Client: The target is a DUF192 domain-containing protein from Streptomyces, with this sequence: MPMLTTPETPHPVPLEVARSAQSRRRGLLGRDGIDGALLLSPASAVHTLGMRFPIDVAYLDRTLRVMAVRTMPPGRVGLPRPGARHVLEAEAGAMERWGIRPGVRVGIRDP

The starting binder is an antibody Fv: VH: QVQLVQSGAEVKKPGASVKVSCKAFGYTFPDYYMHWVRQAPGQGLEWVGWIDLQNGETNYAQKFQGRVTMTRDTSISTAYMELSRLRSDDTAVYYCARLDSIRPGLDIWGQGTMVTVSS VL: DIQMTQSPSSVSASVGDRVTIACRASESIVNNLNWYQQRPGKAPQLLIWAASNLQSGVPSRFSGSGSGTDFTLTINSLQPEDFATYYCQQDGIKTSTFGGGTKLEIK

Predicted complex (target, then binder):
């Protein structure tokens, strides 16, 4: 399983990666939470329609640098963000705990 | 198994165009960018540009803007670089190299295509 | 445009030596810096990505360090197969830039 890395925490975070159109559309639908994070790639927009819990969303440029972070409750639609190439999703509050904020470049480490 | 195979060497006259192909094997082609990098004889590496193989978006080095076009055909896992209005200082080996859309580093390179521009 | 300056342009060293190669960016690139090895007549090969991460299959005698503008590639216990030219590269949002290269000659 790939691991998400950040400059501010030495503890890698479990990372799921969704690249297929089907897996990107599904996202976290049908879950009651997530341990770690989900990366959607390619993606520039997010919705929480049908979600069971609020999430944190980080929009990433092509270099995996954070452009913006938002907390989204269930039942919302986000417009596409120009320049975003990936979307990172986690439980609400997780991005702050991990130091994921605008300007930070996240990394992916393979086992 | 994972590899990039480029088209063969080309000899061109000044003012002509060249189109180099780069065929990918053994991986999910649209999950990557394709970079093009050239190297004149005895010289260092020079970045030409990239194409996002998912959506076709391109970015070129300023010195090539207006002379280079990068395209791809996802049905045959092939990327192309076309350079027009050739000059003698375009003589170089042209490499394609892939970039995973979620990981840094050009991890697989083609074998290179020698393009010679001479009168 | 971000300029990448490598030094030295060439270096001679003996098998077993420790060699360092420097790369400087004209502005901060945080850790967006990769290192490549190119043997004569061959395509370049990725050694280090994101300043300090060793590519799979690359010997552990290679290491990278630095952030911001100043970066270093280190080769510990130099081997005969390490004779090559080394390039750093920054890969930004739109464009990318390579350093001028460092030719490593084994005595």
């Amino acid at each position: 399983m790939p691991m998400l890395t950040t400059p501010e925490t030495p503890h890698p975070v479990p990372l799921e990666v969704a690249r297929s159109a089907q897996s990107r559309r599904r996202g976290l639908l049908g879950r009651d939470g997530i341990d770690g994070a989900l990366l959607l790639s390619p993606a520039s927009a997010v919705h929480t329609l049908g979600m069971r819990f609020p999430i944190d969303v980080a929009y990433l440029d092509r270099t995996l640098r954070v452009m913006a972070v938002r907390t989204m409750p269930p039942g919302r639609v986000g417009l596409p963000r120009p320049g975003a190439r990936h979307v990172l999703e986690a439980e609400a509050g997780a991005m702050e705990r991990w130091g994921i904020r605008p300007g930070v470049r996240v990394g992916i480490r393979d086992p | 198994q994972v590899q990039l195979v480029q088209s063969g060497a080309e000899v061109k006259k000044p003012g002509a165009s060249v189109k180099v192909s780069c065929k990918a094997f053994g991986y999910t082609f649209p999950d990557y960018y394709m970079h093009w990098v050239r190297q004149a004889p005895g010289q260092g590496l020079e970045w030409v540009g990239w194409i996002d193989l998912q959506n076709g978006e391109t970015n070129y080095a300023q010195k090539f803007q207006g002379r280079v076009t990068m395209t791809r055909d996802t049905s045959i896992s092939t990327a192309y670089m076309e350079l027009s209005r050739l000059r003698s200082d375009d003589t170089a080996v042209y490499y394609c190299a892939r970039l995973d859309s979620i990981r840094p580093g050009l991890d697989i390179w083609g074998q290179g295509t020698m393009v010679t521009v001479s009168s | 445009d971000i300029q990448m300056t490598q030094s030295p342009s060439s270096v001679s060293a003996s098998v077993g030596d420790r060699v360092t190669i420097a790369c400087r960016a004209s502005e901060s690139i945080v850790n967006n810096l990769n290192w490549y090895q190119q043997r004569p007549g061959k395509a370049p090969q990725l050694l280090i990505w994101a300043a300090s991460n060793l590519q799979s299959g690359v010997p552990s005698r290679f290491s990278g360090s630095g952030s911001g503008t100043d970066f270093t590639l280190t080769i510990n216990s130099l081997q005969p197969e390490d004779f090559a030219t080394y390039y750093c590269q920054q890969d930004g949002i739109k464009t990318s830039t390579f350093g001028g290269g460092t030719k490593l000659e084994i005595k």

Where does it sit?

Consultant: On an arginine-rich surface of strands and loops. Numbering each chain sequentially, heavy Asp31 and Asp100 pair with target Arg19, heavy Asp52 with target Arg85, and light Asp91 with target Arg62, while heavy Ile102 rests on a largely hydrophobic patch. All structures and outcomes here are computed predictions, untested by experiment.

Client: After heavy Asp31→Glu + heavy Ile102→Thr, does the antibody bind more or less avidly?

Consultant: Far less avidly, by prediction. Heavy Asp31 holds target Arg19 through a salt bridge and a backbone hydrogen bond, and heavy Ile102 in CDR-H3 lies against target Val17, Arg19, Leu39 and Ile108. The mutant cannot be placed reliably. Glutamate's extra length or threonine's smaller, polar side chain could be responsible.

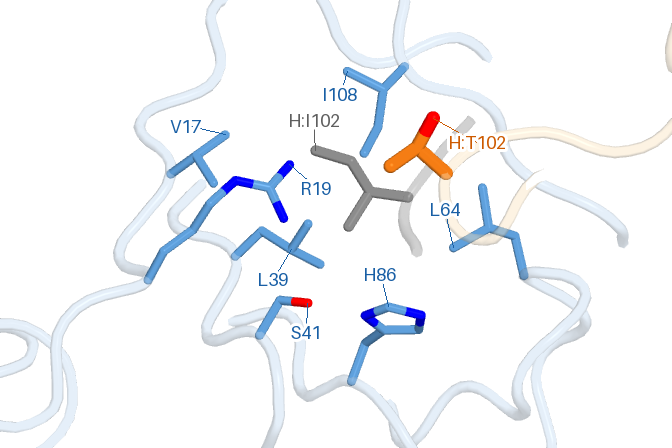
Heavy Ile102→Thr, old side chain gray and new orange, with target residues including Val17, Leu39 and Ile108 in blue. In every panel, a dashed line is a polar contact in that particular model; the discussion ignores those that don't recur across predictions.

Client: Tell me whether heavy Tyr33→Glu + light Gly92→Tyr binds better or worse than the running best.

Consultant: Much worse, the predictions say. Heavy Tyr33 leans on target Arg62 and hydrogen-bonds to Arg85, while light Gly92 makes a backbone hydrogen bond to that same Arg62. No dependable arrangement emerges for the mutant, so the lost ring and crowding in CDR-L3 are only possible causes.

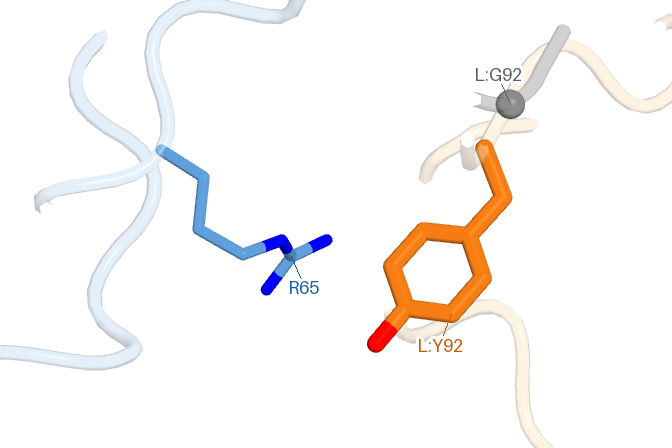
Light Gly92→Tyr, overlaid on the earlier design's pose, with target Arg65.

Client: Which direction does affinity move with heavy Asp31→Tyr + heavy Arg103→Asn?

Consultant: Sharply downward, as modelled. Heavy Asp31 pairs with target Arg19, and heavy Arg103 with target Asp110. Neutral replacements cannot form those salt bridges, which may explain the drop, though the mutant's position on the target is uncertain.

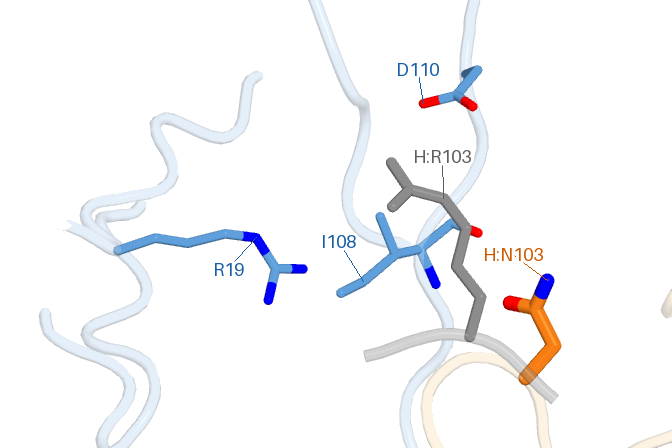
Heavy Arg103→Asn with target Arg19, Ile108 and Asp110.

Client: Does heavy Gln54→Val make it bind more or less avidly?

Consultant: Far less avidly, in the calculation. This CDR-H2 glutamine rests against target Pro42, and with valine there is no trustworthy placement. A short, branched side chain may fit poorly here, but that modest contact hardly explains so large a loss.

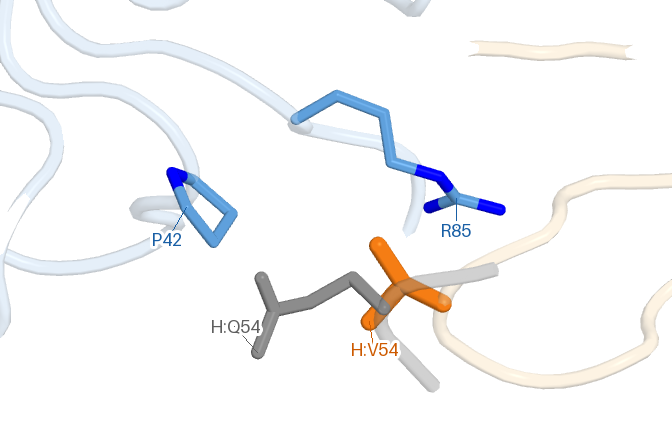
Heavy Gln54→Val with target Pro42 and Arg85.

Client: Is light Trp49→Met better or worse than the running best?

Consultant: Far better in predicted binding, and it replaces the starting design as the running best. The framework tryptophan only grazes target Ile108, and methionine makes no lasting target contact. The contacts don't explain the gain; perhaps removing a bulky ring lets neighbouring loops settle.

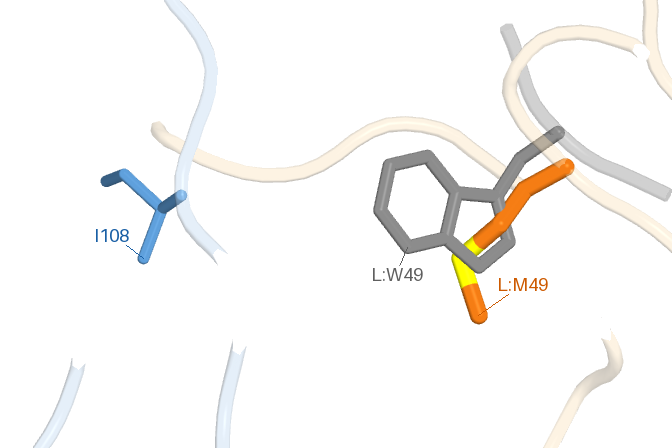
Light Trp49→Met with target Ile108.

Client: Which way does affinity go with heavy Ser101→Asn + heavy Arg103→His?

Consultant: Steeply downward, by prediction. Heavy Ser101 makes a backbone hydrogen bond to target His86, and heavy Arg103 reaches target Asp110. The mutant's geometry is unresolved. Asparagine may crowd CDR-H3, or the shorter, mostly neutral histidine may fail to hold the aspartate.

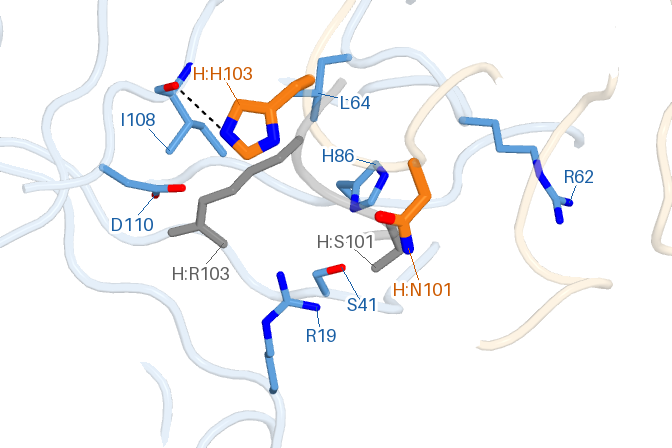
Heavy Ser101→Asn + heavy Arg103→His with target residues including Arg19, His86 and Asp110.

Client: After heavy Leu53→Pro + light Ile93→Asp, is binding more or less avid?

Consultant: Much less avid, as computed. Heavy Leu53 has no stable target contact, while light Ile93 touches target Asp61 and makes a backbone hydrogen bond to Arg62. No convincing complex is found. Proline might distort CDR-H2, or the new aspartate might repel target Asp61.

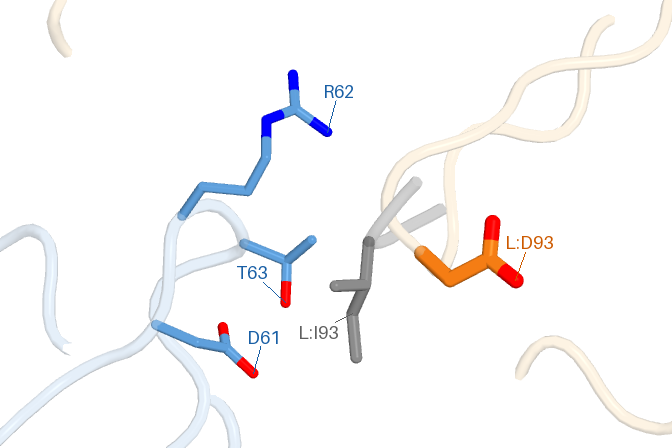
Light Ile93→Asp, overlaid on the earlier design's pose, with target Asp61, Arg62 and Thr63.

Client: Does heavy Tyr33→Glu + light Asn32→Gln leave binding better or worse?

Consultant: Far worse, the modelling says. In the running best, heavy Tyr33 lies against target Arg62 and hydrogen-bonds to it, and light Asn32 hydrogen-bonds to target Arg105. The new contacts cannot be assigned. Both mutants with heavy Glu33 fare badly, suggesting that charge cannot replace the ring, though neither isolates it.

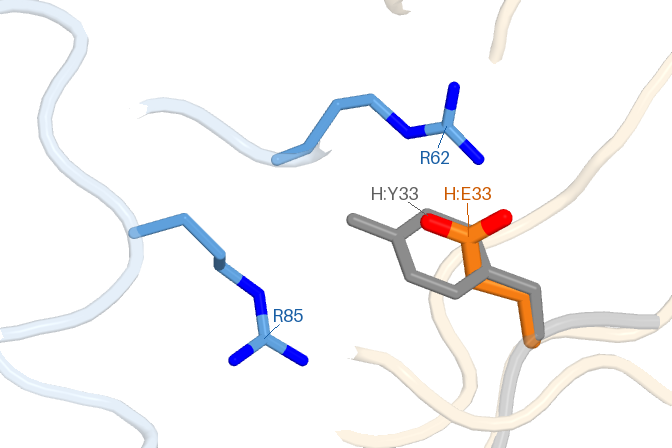
Heavy Tyr33→Glu, overlaid on the earlier design's pose, with target Arg62 and Arg85.

Client: Where does affinity move with light Val30→Glu + light Ile93→Pro?

Consultant: Upward, by prediction, and both substitutions join the running best. Light Val30 has no consistent partner, whereas glutamate forms a salt bridge from CDR-L1 to target Arg65. Light Pro93 keeps the backbone hydrogen bond to target Arg62 and touches Thr63 instead of Asp61. The new charge pair is a plausible cause, but proline may also help by stiffening CDR-L3.

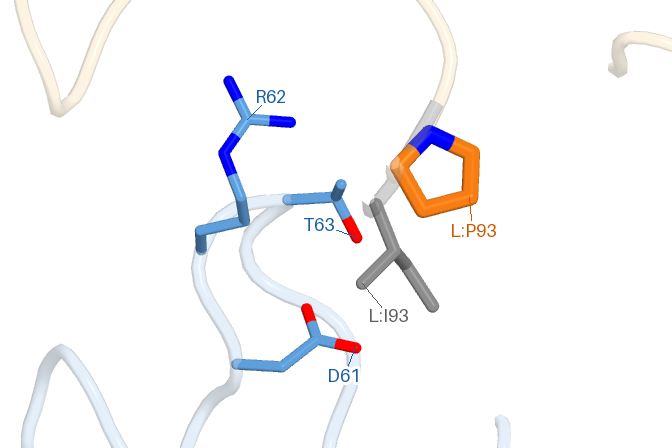
Light Ile93→Pro with target Asp61, Arg62 and Thr63.

Client: With heavy Asp31→Trp + light Asn31→Met, does it bind more or less avidly?

Consultant: Less avidly, as modelled. Tryptophan keeps the packing and backbone hydrogen bond with target Arg19 but loses the salt bridge. Methionine gives up light Asn31's hydrogen bond to target Arg105. Either polar loss could matter.

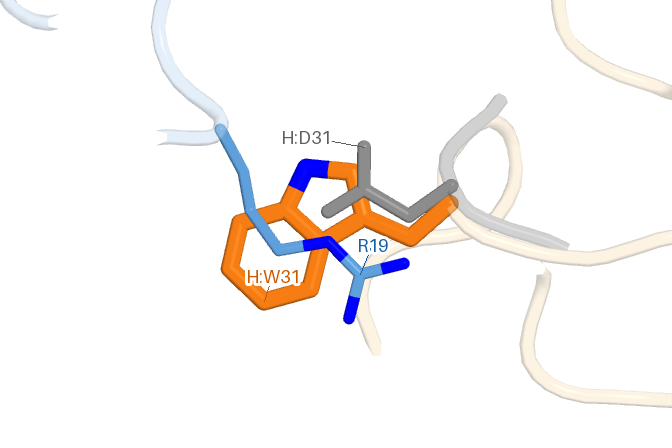
Heavy Asp31→Trp with target Arg19.

Client: Tell me whether heavy Ile102→Met binds better or worse than the running best.

Consultant: Far worse, by prediction. Methionine meets the same target residues, Val17, Arg19, Leu39 and Ile108. However, target Arg19 loses its backbone hydrogen bond with heavy Asp31, its salt bridge with heavy Asp100 and its hydrogen bond with heavy Ser101, while heavy Tyr33 gains a hydrogen bond to target Arg85. Isoleucine's branched shape probably helps keep the network around Arg19 aligned.

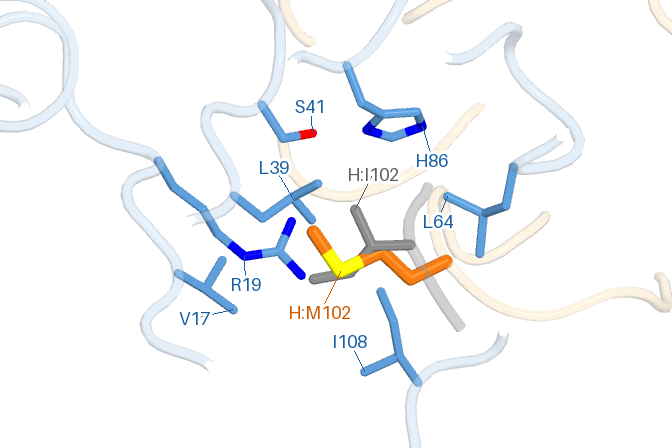
Heavy Ile102→Met with target residues including Val17, Arg19, Leu39 and Ile108.

Client: Which direction does heavy Asp31→Gln + heavy Arg103→Tyr take affinity?

Consultant: A long way downward, in the calculation. Neither replacement has the charge for the old salt bridges to target Arg19 and Asp110, and the mutant has no well-defined placement. This echoes the earlier neutral pair at these positions, without showing which matters more.

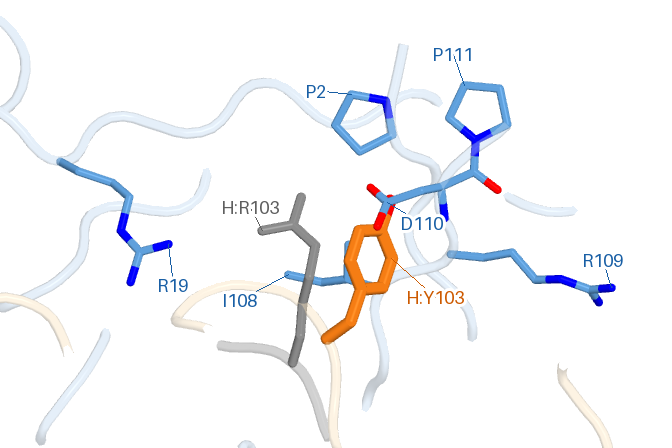
Heavy Arg103→Tyr, overlaid on the earlier design's pose, with target residues including Arg19, Ile108 and Asp110.

Client: After heavy Leu99→Gln + light Asn31→Asp, is binding more or less avid?

Consultant: More avid, the predictions suggest, and this becomes the running best. Heavy Leu99 only brushes target Arg62, whereas glutamine hydrogen-bonds to it. Light Asp31 trades a hydrogen bond to target Arg105 for salt bridges to Arg65 and Arg105, also lying against the latter. Target Arg65 additionally gains packing from light Glu30 and a hydrogen bond from light Asn32. Both substitutions suit arginine partners, so neither takes sole credit.

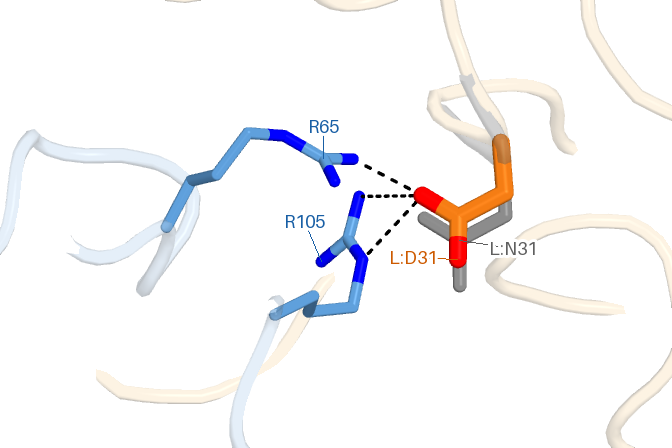
Light Asn31→Asp, with the old binder overlaid on the new pose, beside target Arg65 and Arg105.

Client: Is binding better or worse with heavy Arg103→Gly + light Asp31→Asn?

Consultant: Much worse, as computed. Glycine loses the salt bridge to target Asp110 and may loosen CDR-H3. Light Asn31 has only a hydrogen bond to target Arg105 in place of the salt bridges, and target Arg65 loses its packing with light Glu30 and hydrogen bond with light Asn32. Both substitutions may contribute.

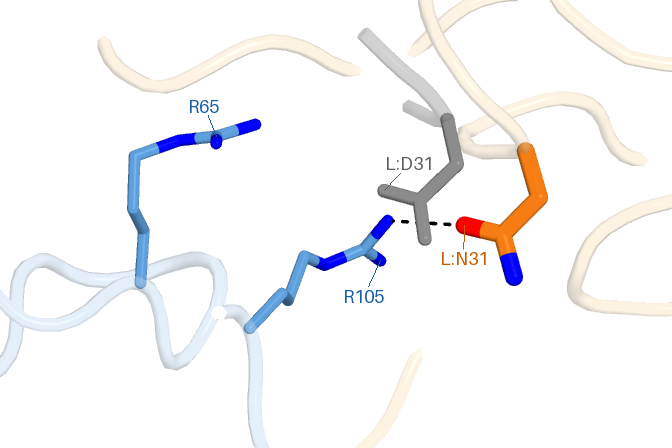
Light Asp31→Asn with target Arg65 and Arg105.

Client: Which way does affinity move with heavy Gln54→Glu + heavy Ser101→Asp?

Consultant: Strongly downward, by prediction. Heavy Glu54 still touches target Pro42. Heavy Asp101 keeps the backbone hydrogen bond to target His86 and replaces serine's hydrogen bond to Arg19 with salt bridges to Arg19 and Arg85, adding packing against Arg85 and a hydrogen bond to Ser41. But light Glu30 loses its packing with target Arg65, and light Asp31 loses its bridge to Arg65 and packing with Arg105. Local gains may come at the expense of the light chain's fit.

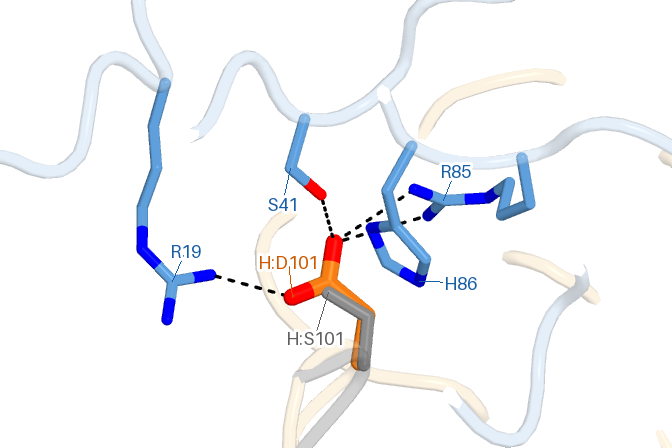
Heavy Ser101→Asp with target Arg19, Ser41, Arg85 and His86.

Client: After heavy Arg103→Ile, does it bind more or less avidly?

Consultant: Less avidly, as modelled. Heavy Arg103 pairs with target Asp110 despite sitting near the positive target Arg19, while isoleucine makes no persistent contact. The salt bridge apparently outweighs that repulsion.

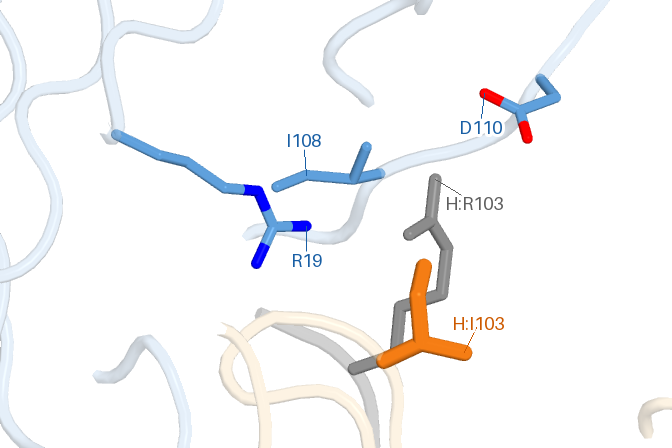
Heavy Arg103→Ile with target Arg19, Ile108 and Asp110.

Client: Which design comes out best overall?

Consultant: The one carrying heavy Leu99→Gln + light Val30→Glu + light Asn31→Asp + light Trp49→Met + light Ile93→Pro. It is predicted to bind far better than the start, with a confidently modelled interface. Its sequence is: VH: QVQLVQSGAEVKKPGASVKVSCKAFGYTFPDYYMHWVRQAPGQGLEWVGWIDLQNGETNYAQKFQGRVTMTRDTSISTAYMELSRLRSDDTAVYYCARQDSIRPGLDIWGQGTMVTVSS VL: DIQMTQSPSSVSASVGDRVTIACRASESIEDNLNWYQQRPGKAPQLLIMAASNLQSGVPSRFSGSGSGTDFTLTINSLQPEDFATYYCQQDGPKTSTFGGGTKLEIK

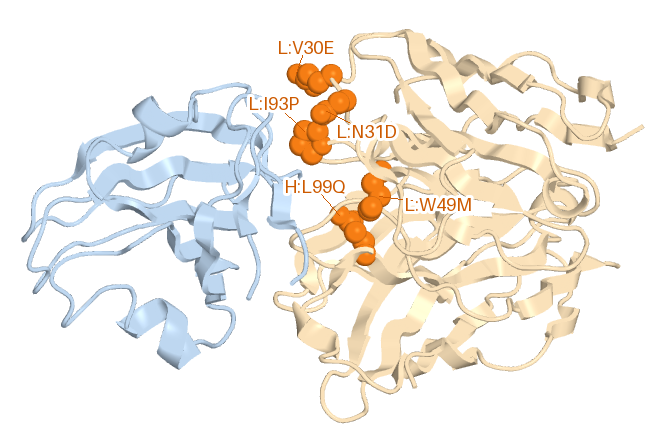
The whole final complex, target pale blue and binder pale orange, with side chains that differ from the start as orange spheres.

Client: What does this target want from a binder?

Consultant: The predictions favor well-placed acidic and polar partners for its arginines. Target Arg19 takes heavy Asp31, Asp100 and Ser101, and target Arg85 takes heavy Asp52. Target Arg62 takes light Asp91, heavy Gln99 and backbone hydrogen bonds with light Gly92 and Pro93, alongside the rings of heavy Tyr33 and Trp50. Target Arg65 and Arg105 suit an acidic CDR-L1 with light Glu30, Asp31 and Asn32, though that evidence comes from paired substitutions.

Single substitutions favor branched isoleucine at heavy 102 on the hydrophobic patch, arginine at heavy 103 facing target Asp110, glutamine at heavy 54, and methionine over bulky tryptophan at light 49. The predictions argue against removing established salt bridges or treating hydrophobic side chains as interchangeable. They also discourage adding acid indiscriminately: mutants with new acids at heavy 33, heavy 54 and 101, or light 93 all fare far worse, even against this arginine-rich site.